Side-chain changes in a nanobody directed at a Bradyrhizobium glutaredoxin family protein

The target, a glutaredoxin family protein from Bradyrhizobium or possibly one domain of it, has the sequence: MYASTSSMFRTRPHVGDIVVYGSRWCGITMMVRRHLDRAGVPYHFVDWEAYPEARSQLEWLAGGRIASPTVTIGGQVLVQPSLRELDWALTRAGYR

The starting binder, a nanobody (VHH) of 121 residues, has the sequence: EVQLVESGGGTVQPGGSLRLSCEVSGTGIFILSMGWDRQAPGKQRELVATITSFGKTEYADSVKGRFAISRDKDKNTVYLEMNNLKPEDTAVYYCDVHYIDFRRLRVYRSWGQGTQVTVSS

A model of the two together, with the target as the first chain:
């Protein structure tokens, strides 16, 4: 028989495991988002001015202050990445 | 991890209405979107409607104009107002949630056990 069934089997990592956290009106954040849009890379945007608890949680996990934008790719954290750093991380994670 | 509590299913006549609800709870999570899938016997599971944390909605073509999705941010509760129901809407409806788990900094998808909607002719 299959492995034991539980509520855990109804939960799994999902497509678009890229999150951009930051201020919606930050120019660097807009640039990163536009770059991802042009590359056809799906991502989620979290406006941490609207959701300050997300900022607090991310700061806690990063062990310090973070800045807009902060990008996570499959659990890796990039604070204010350059577009070159972002592209490198996307390539390593298989997003291009 | 998340817990999903679905309600509102039932049996109605064609042309009738139902309102589904799903309350989502969990610690250390951030809800990105909530929505509903459905699966009729012998058919593939299909997306019915979604609503993002920004309020953007999307609907399957087969339900546009008849179904309306909404959410209550304070309770992390999503609603599906189903109007002018047809026999082809008969299915098990699943609450379907995408969220960030802050402990892992990853996006997860979870769905409920489902609630039966039956439109009898």
């Amino acid at each position: 028989m299959y492995a034991s069934t539980s509520s855990m089997f109804r939960t799994r990592p999902h497509v678009g495991d890229i999150v951009v956290y930051g201020s919606r009106w930050c120019g660097i954040t807009m640039m990163v988002r536009r770059h991802l849009d042009r590359a056809g890379v799906p991502y989620h945007f979290v406006d941490w001015e609207a959701y300050p608890e997300a900022r607090s949680q991310l700061e806690w996990l990063a062990g310090g202050r973070i800045a807009s934008p902060t990008v996570t790719i499959g659990g890796q954290v990039l604070v204010q990445p350059s577009l070159r750093e972002l592209d490198w991380a996307l390539t390593r994670a298989g997003y291009r | 991890e998340v817990q999903l509590v679905e309600s509102g299913g039932g049996t109605v006549q064609p042309g009738g209405s139902l309102r589904l609800s799903c309350e989502v709870s969990g610690t250390g999570i951030f809800i990105l979107s909530m929505g509903w899938d459905r699966q009729a016997p012998g058919k593939q599971r299909e997306l019915v409607a979604t609503i993002t944390s920004f309020g953007k909605t999307e609907y399957a073509d087969s339900v546009k104009g008849r179904f309306a999705i909404s959410r209550d941010k304070d309770k992390n509760t999503v609603y599906l107002e189903m109007n002018n129901l047809k026999p082809e809407d008969t299915a098990v409806y699943y609450c379907d949630v995408h969220y960030i788990d802050f402990r892992r900094l990853r996006v997860y998808r979870s769905w409920g056990q489902g609630t039966q909607v039956t439109v009898s002719s």

Both chains are numbered sequentially, without an antibody numbering scheme. The site on the target includes strand residues (R12, V19, Y21, H44, V46, T72), helical residues (A54, Q57, L58, L61) and loop residues (H14, D17, Y51, G74, G75). The nanobody meets it mainly through CDR3, with further contacts from CDR1, CDR2 and the framework. All structures and binding changes described here are computed predictions, and none has been observed experimentally. Each variant is compared with the parent sequence, meaning the best design up to that point.

1. The change I100->V shortens a binder CDR3 residue that rests against V19 and Y21 of the target. The resulting complex is predicted to be looser than that of the parent sequence. No reliable binding arrangement emerges, so the new contacts are unknown. Valine keeps the branched shape of isoleucine but has one carbon fewer, and it may fail to fill the space over these strand residues.

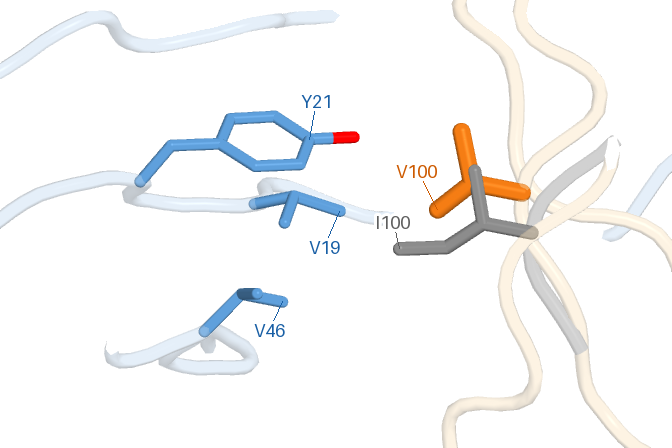
The change I100->V near target V19, Y21 and V46, with the old side chain in gray, the new one in orange and target residues in blue. Here and below, any dashes link polar atoms that lie close in one sampled model; the text counts only contacts that most of the models share.

2. The change I100->T puts a hydroxyl group into the same contact with target V19 and Y21. Assessed computationally, it looks like a large downgrade, and the binder cannot be placed with confidence. Threonine is about the size of valine, so its poorer showing suggests that polarity adds to the cost of lost bulk on this hydrophobic patch.

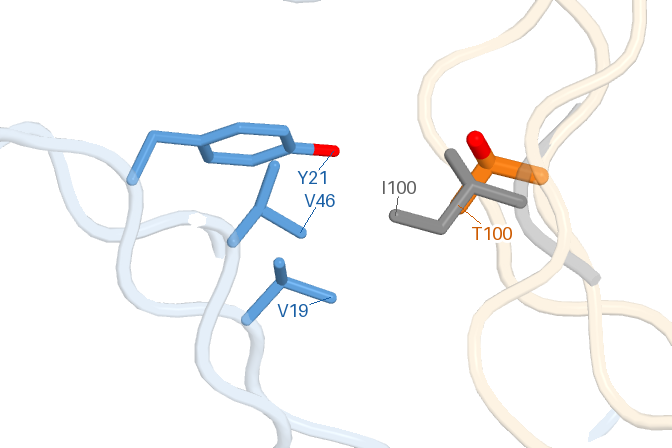
The change I100->T beside target V19, Y21 and V46.

3. This variant combines I100->M with F102->M, replacing both the isoleucine on target V19 and Y21 and a CDR3 phenylalanine lying against target Y21, A54 and Q57. The modelled complex seems more loosely bound, and its geometry is uncertain. Methionine is hydrophobic but flexible, and may substitute poorly for a branched chain or a flat ring. The loss cannot be assigned to either change alone.

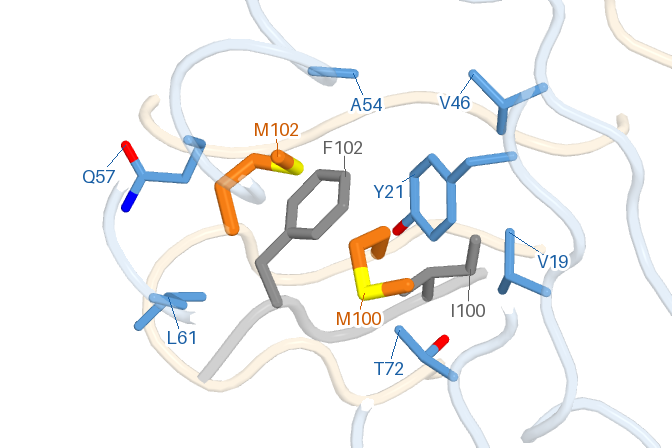
The changes I100->M and F102->M among target V19, Y21, V46, A54, Q57 and L61.

4. The change L105->V alters a CDR3 residue whose side chain meets target L58, L61 and T72 and whose backbone forms a hydrogen bond with that of target G75. The predicted effect on binding is downward, with no dependable structure to inspect. Valine is shorter and branches closer to the backbone, so it probably cannot reach as far toward the two helical leucines.

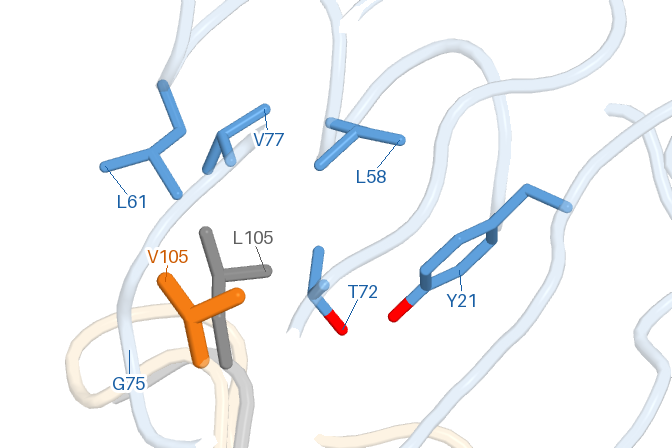
The change L105->V with target L58, L61, T72 and G75.

5. Here S53->D accompanies I100->L. The CDR2 serine makes a hydrogen bond with target Y51 that involves the backbone, while the isoleucine covers target V19 and Y21. The binder is now expected to bind less readily, and its placement is unresolved. A new charge beside the tyrosine could be responsible, as could the different branching of leucine, but this variant does not separate them.

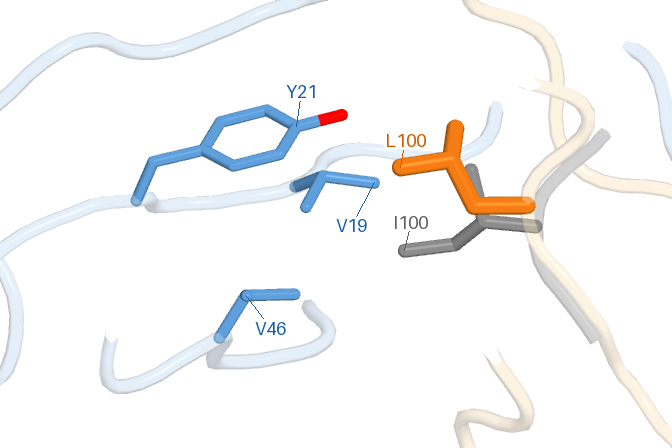
The change I100->L, one of the pair, near target V19, Y21 and V46.

6. The change R106->H removes a CDR3 arginine that forms a salt bridge with target D17 and lies against target G74. The complex is predicted to be far looser than with the parent sequence, and no trustworthy arrangement is found. Histidine is shorter and mostly uncharged at neutral pH, so loss of the salt bridge is a plausible cause.

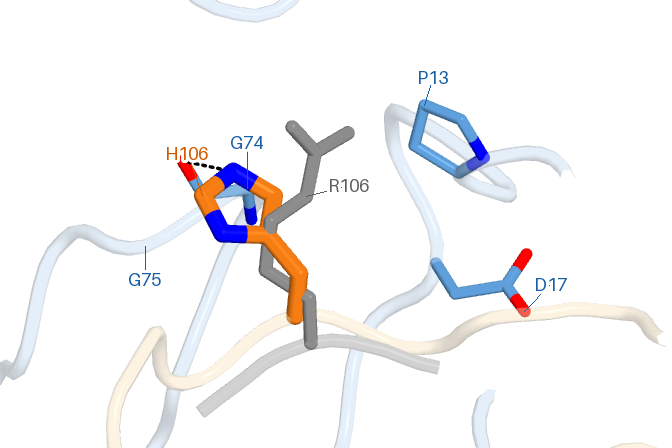
The change R106->H beside target P13, D17, G74 and G75.

7. The change R104->T replaces another CDR3 arginine, one that only grazes target G75. In silico, it looks like an upgrade. The threonine is just as marginal to the interface, and binder L105 loses its backbone hydrogen bond with target G75, so the contacts do not explain the gain. The change is carried forward into the parent sequence.

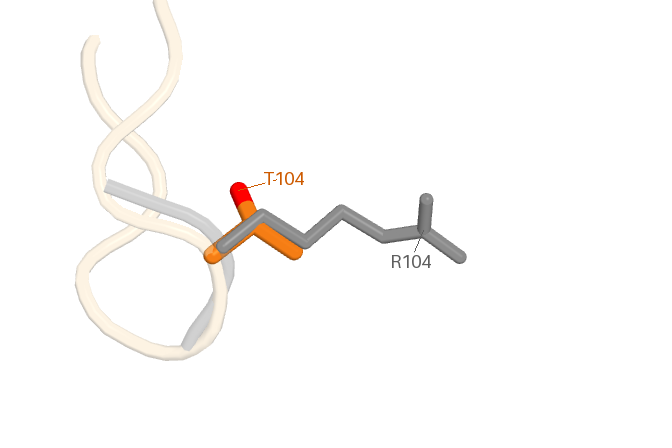
The change R104->T, with no target residue close enough to be drawn.

8. The change F54->L exchanges a CDR2 ring resting on target Y51 for an aliphatic side chain. The modelled complex seems just as tightly bound. Leucine keeps the contact with Y51, which suggests that an aromatic ring is not required here. The parent sequence keeps its phenylalanine.

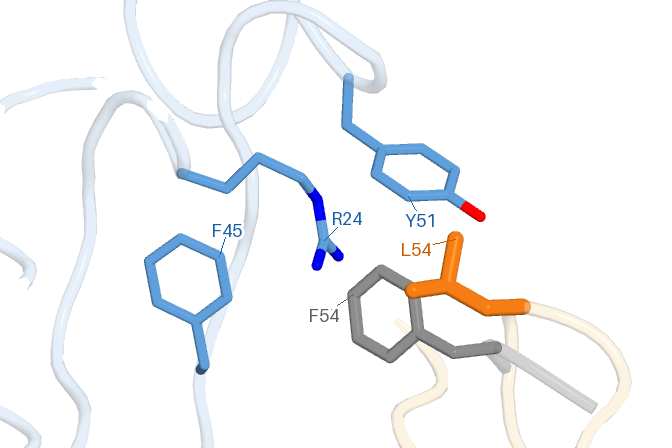
The change F54->L near target R24, F45 and Y51.

9. The change S110->G removes a CDR3 side chain that hydrogen bonds to target T11 and to the backbone of target R10. Predicted binding moves in neither direction. Glycine only brushes target F9, and binder Y108 loses its contact with target T11, so these interactions near the target's N-terminus appear to contribute little. The change is not retained.

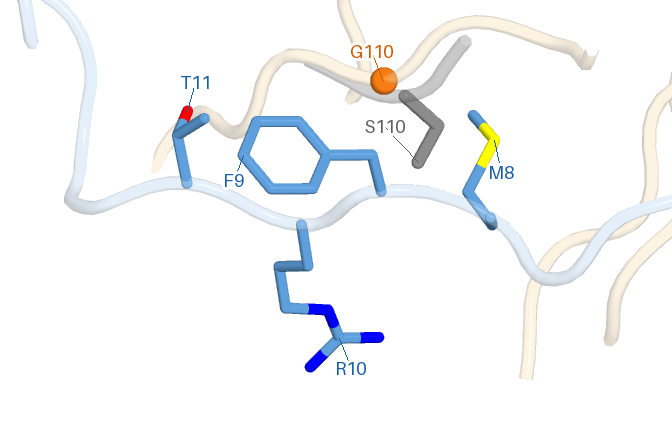
The change S110->G alongside target M8, F9, R10 and T11.

10. The change R109->K affects a CDR3 residue joined to target R12 by a hydrogen bond between their backbones. The binder is expected to bind much as before. Lysine preserves both the positive charge and the hydrogen bond, as is reasonable for a contact that does not use the side chain. The parent sequence is unchanged.

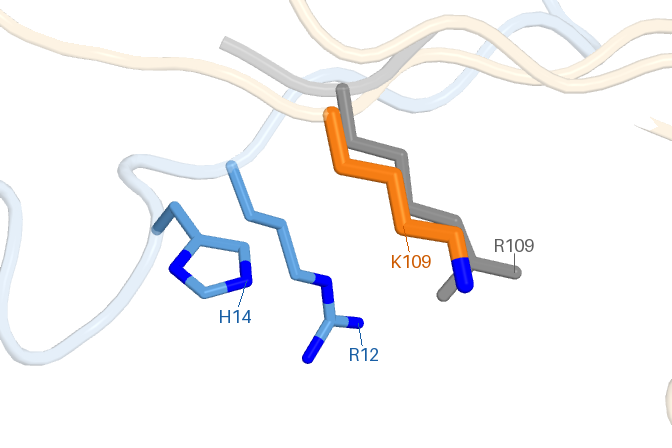
The change R109->K with target R12 and H14.

11. The change V107->N replaces a CDR3 valine that nestles against target H14, D17 and H44 and makes backbone hydrogen bonds with the first two. The computed complex is much looser than that of the parent sequence, and its structure remains in doubt. Asparagine is polar and less suited to an extended backbone than valine, so it may disturb both the packing and the hydrogen bonds.

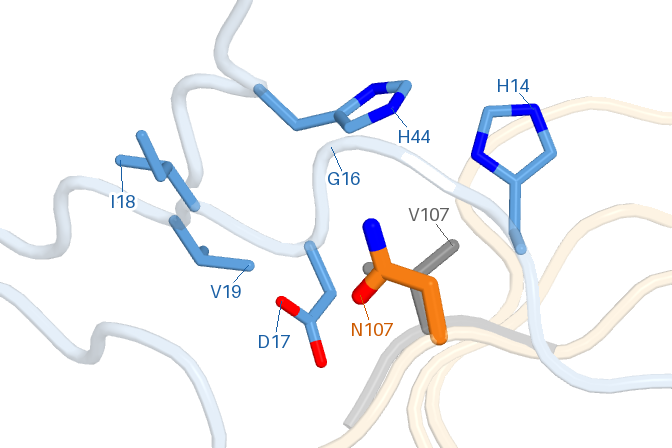
The change V107->N among target H14, D17, V19 and H44.

12. This variant pairs F102->Q with R109->K. In the parent sequence, the phenylalanine contacts target Y21, A54, Q57 and L61, and the arginine has its backbone bond to target R12. By computation the pair is a severe downgrade, with no credible binding geometry. Since R109->K alone made little difference, F102->Q is the likely cause: a polar amide would poorly replace a broad hydrophobic ring between the target's strand and helix.

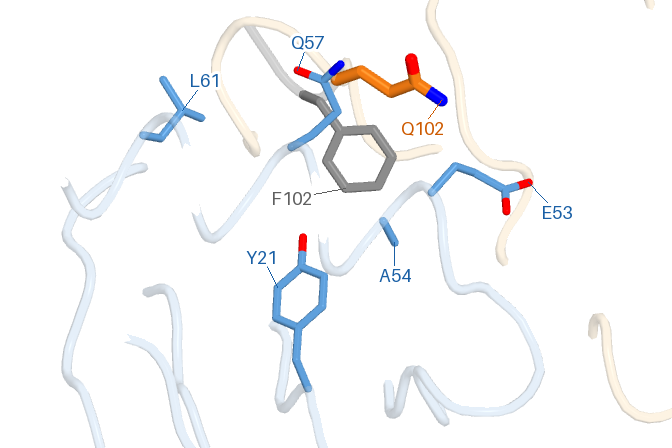
The change F102->Q, one of the pair, near target Y21, A54, Q57 and L61.

13. The changes S53->L and S110->Q replace two serines, the first by now only lightly touching target Y51 and the second hydrogen bonded to target R10 and T11. The modelled complex seems more tightly bound. Binder L53 settles against target Y51 and binder F30 gains contact with target A54, while Q110 finds no stable partner. Binder V107 loses its packing and backbone bond with target H14, and binder Y108 leaves target T11. Added hydrophobic contact around Y51 may outweigh these losses, although neither change is tested alone. Both are carried forward.

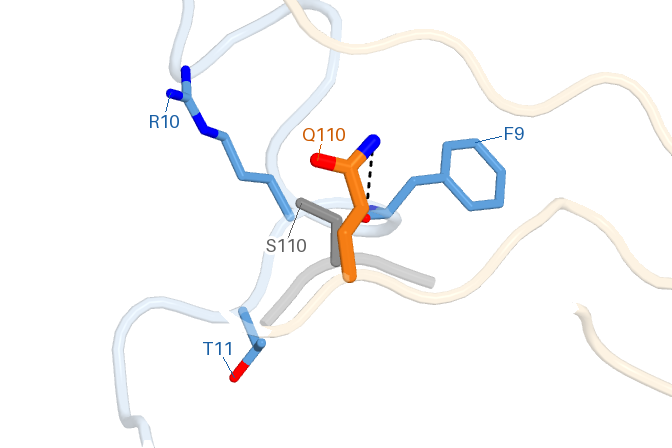
The change S110->Q, one of the pair, beside target F9, R10 and T11.

14. The change L53->F enlarges the binder residue that now lies on target Y51. Predicted binding goes sharply downward, and the binder has no well-defined position. A ring might in principle stack on tyrosine, but phenylalanine may be too bulky or rigid for the space that leucine occupies.

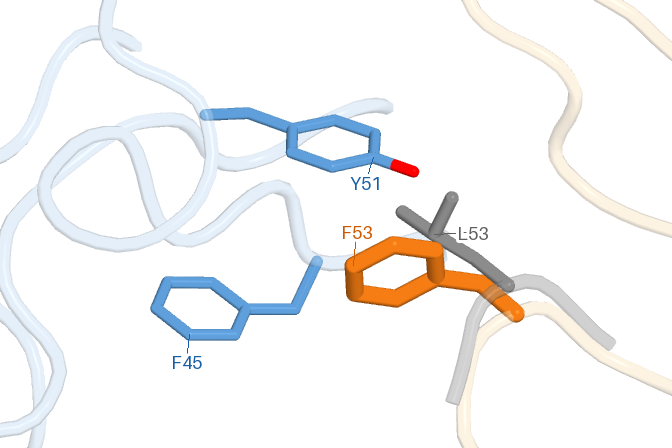
The change L53->F with target F45 and Y51.

15. The change F30->H alters a CDR1 ring in contact with target V46, Y51, E53 and A54. The binder is now predicted to bind far less readily, and no new contacts can be established. Histidine is also aromatic, but it is smaller and more polar, and probably suits this largely nonpolar patch poorly.

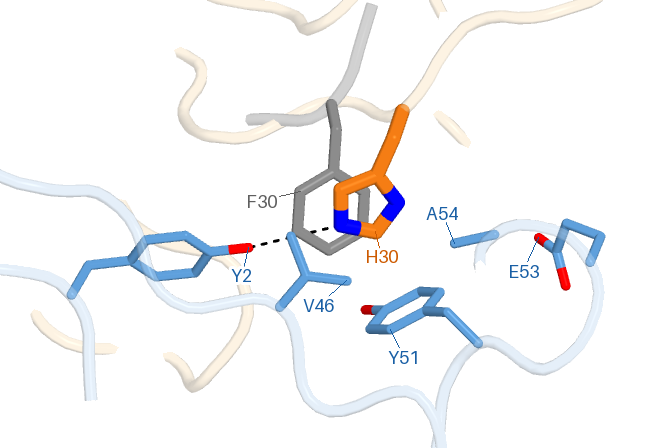
The change F30->H among target V46, Y51, E53 and A54.

16. The change F54->E puts a negative charge in place of the CDR2 ring, which in the parent sequence touches target D47 and Y51. The complex is predicted to be tighter. The glutamate forms a salt bridge with target R24, and the binder shifts on the target. Neither phenylalanine nor leucine can pair with that charge, which may explain the gain, though the shift could also contribute. The change is retained.

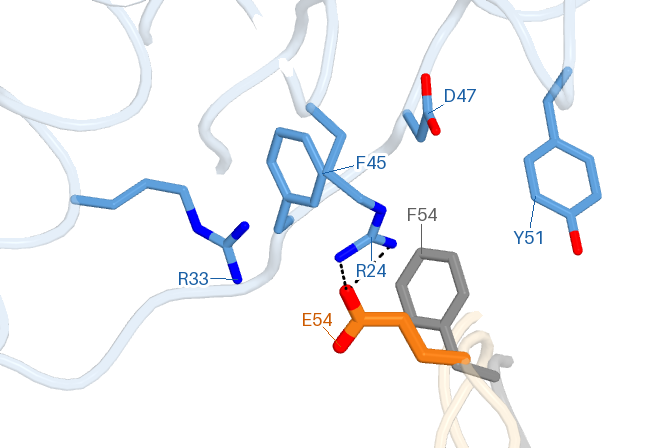
The change F54->E near target R24, R33, D47 and Y51.

The best design overall carries S53->L, F54->E, R104->T and S110->Q. It is predicted to bind far better than the starting nanobody, although its modelled interface is only moderately certain. Its sequence is: EVQLVESGGGTVQPGGSLRLSCEVSGTGIFILSMGWDRQAPGKQRELVATITLEGKTEYADSVKGRFAISRDKDKNTVYLEMNNLKPEDTAVYYCDVHYIDFRTLRVYRQWGQGTQVTVSS

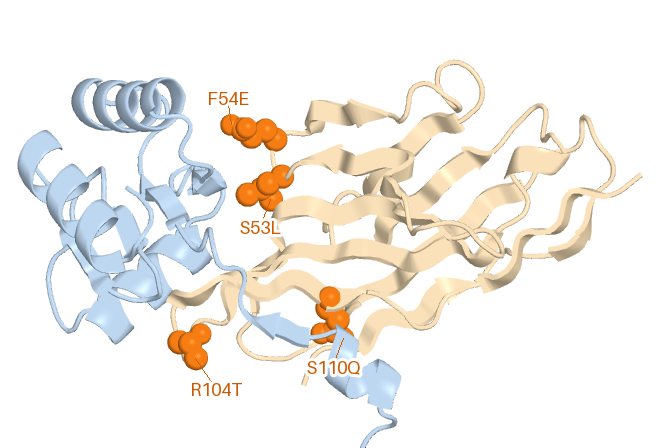
The whole final complex, with the target in pale blue, the binder in pale orange and the side chains that differ from the start as orange spheres.

For this target, the predictions favor a hydrophobic core of well-fitted binder side chains: isoleucine at 100 over target V19 and Y21, phenylalanine at 102 and leucine at 105 against the helix bearing target L61, valine at 107 by target D17 and H44, and phenylalanine at 30 by target V46 and Y51. Leucine at binder position 53, accepted as one of a pair of changes, extends the cover of Y51. Two salt bridges complete the favored interface, from binder R106 to target D17 and from binder E54 to target R24.

The predictions argue against polar residues at binder positions 30, 100, 102 and 107, shorter side chains at 100 and 105, phenylalanine at 53 and histidine in place of R106. Binder positions 109 and 110 appear more tolerant, and at 104 threonine is favored over arginine for reasons the contacts leave open.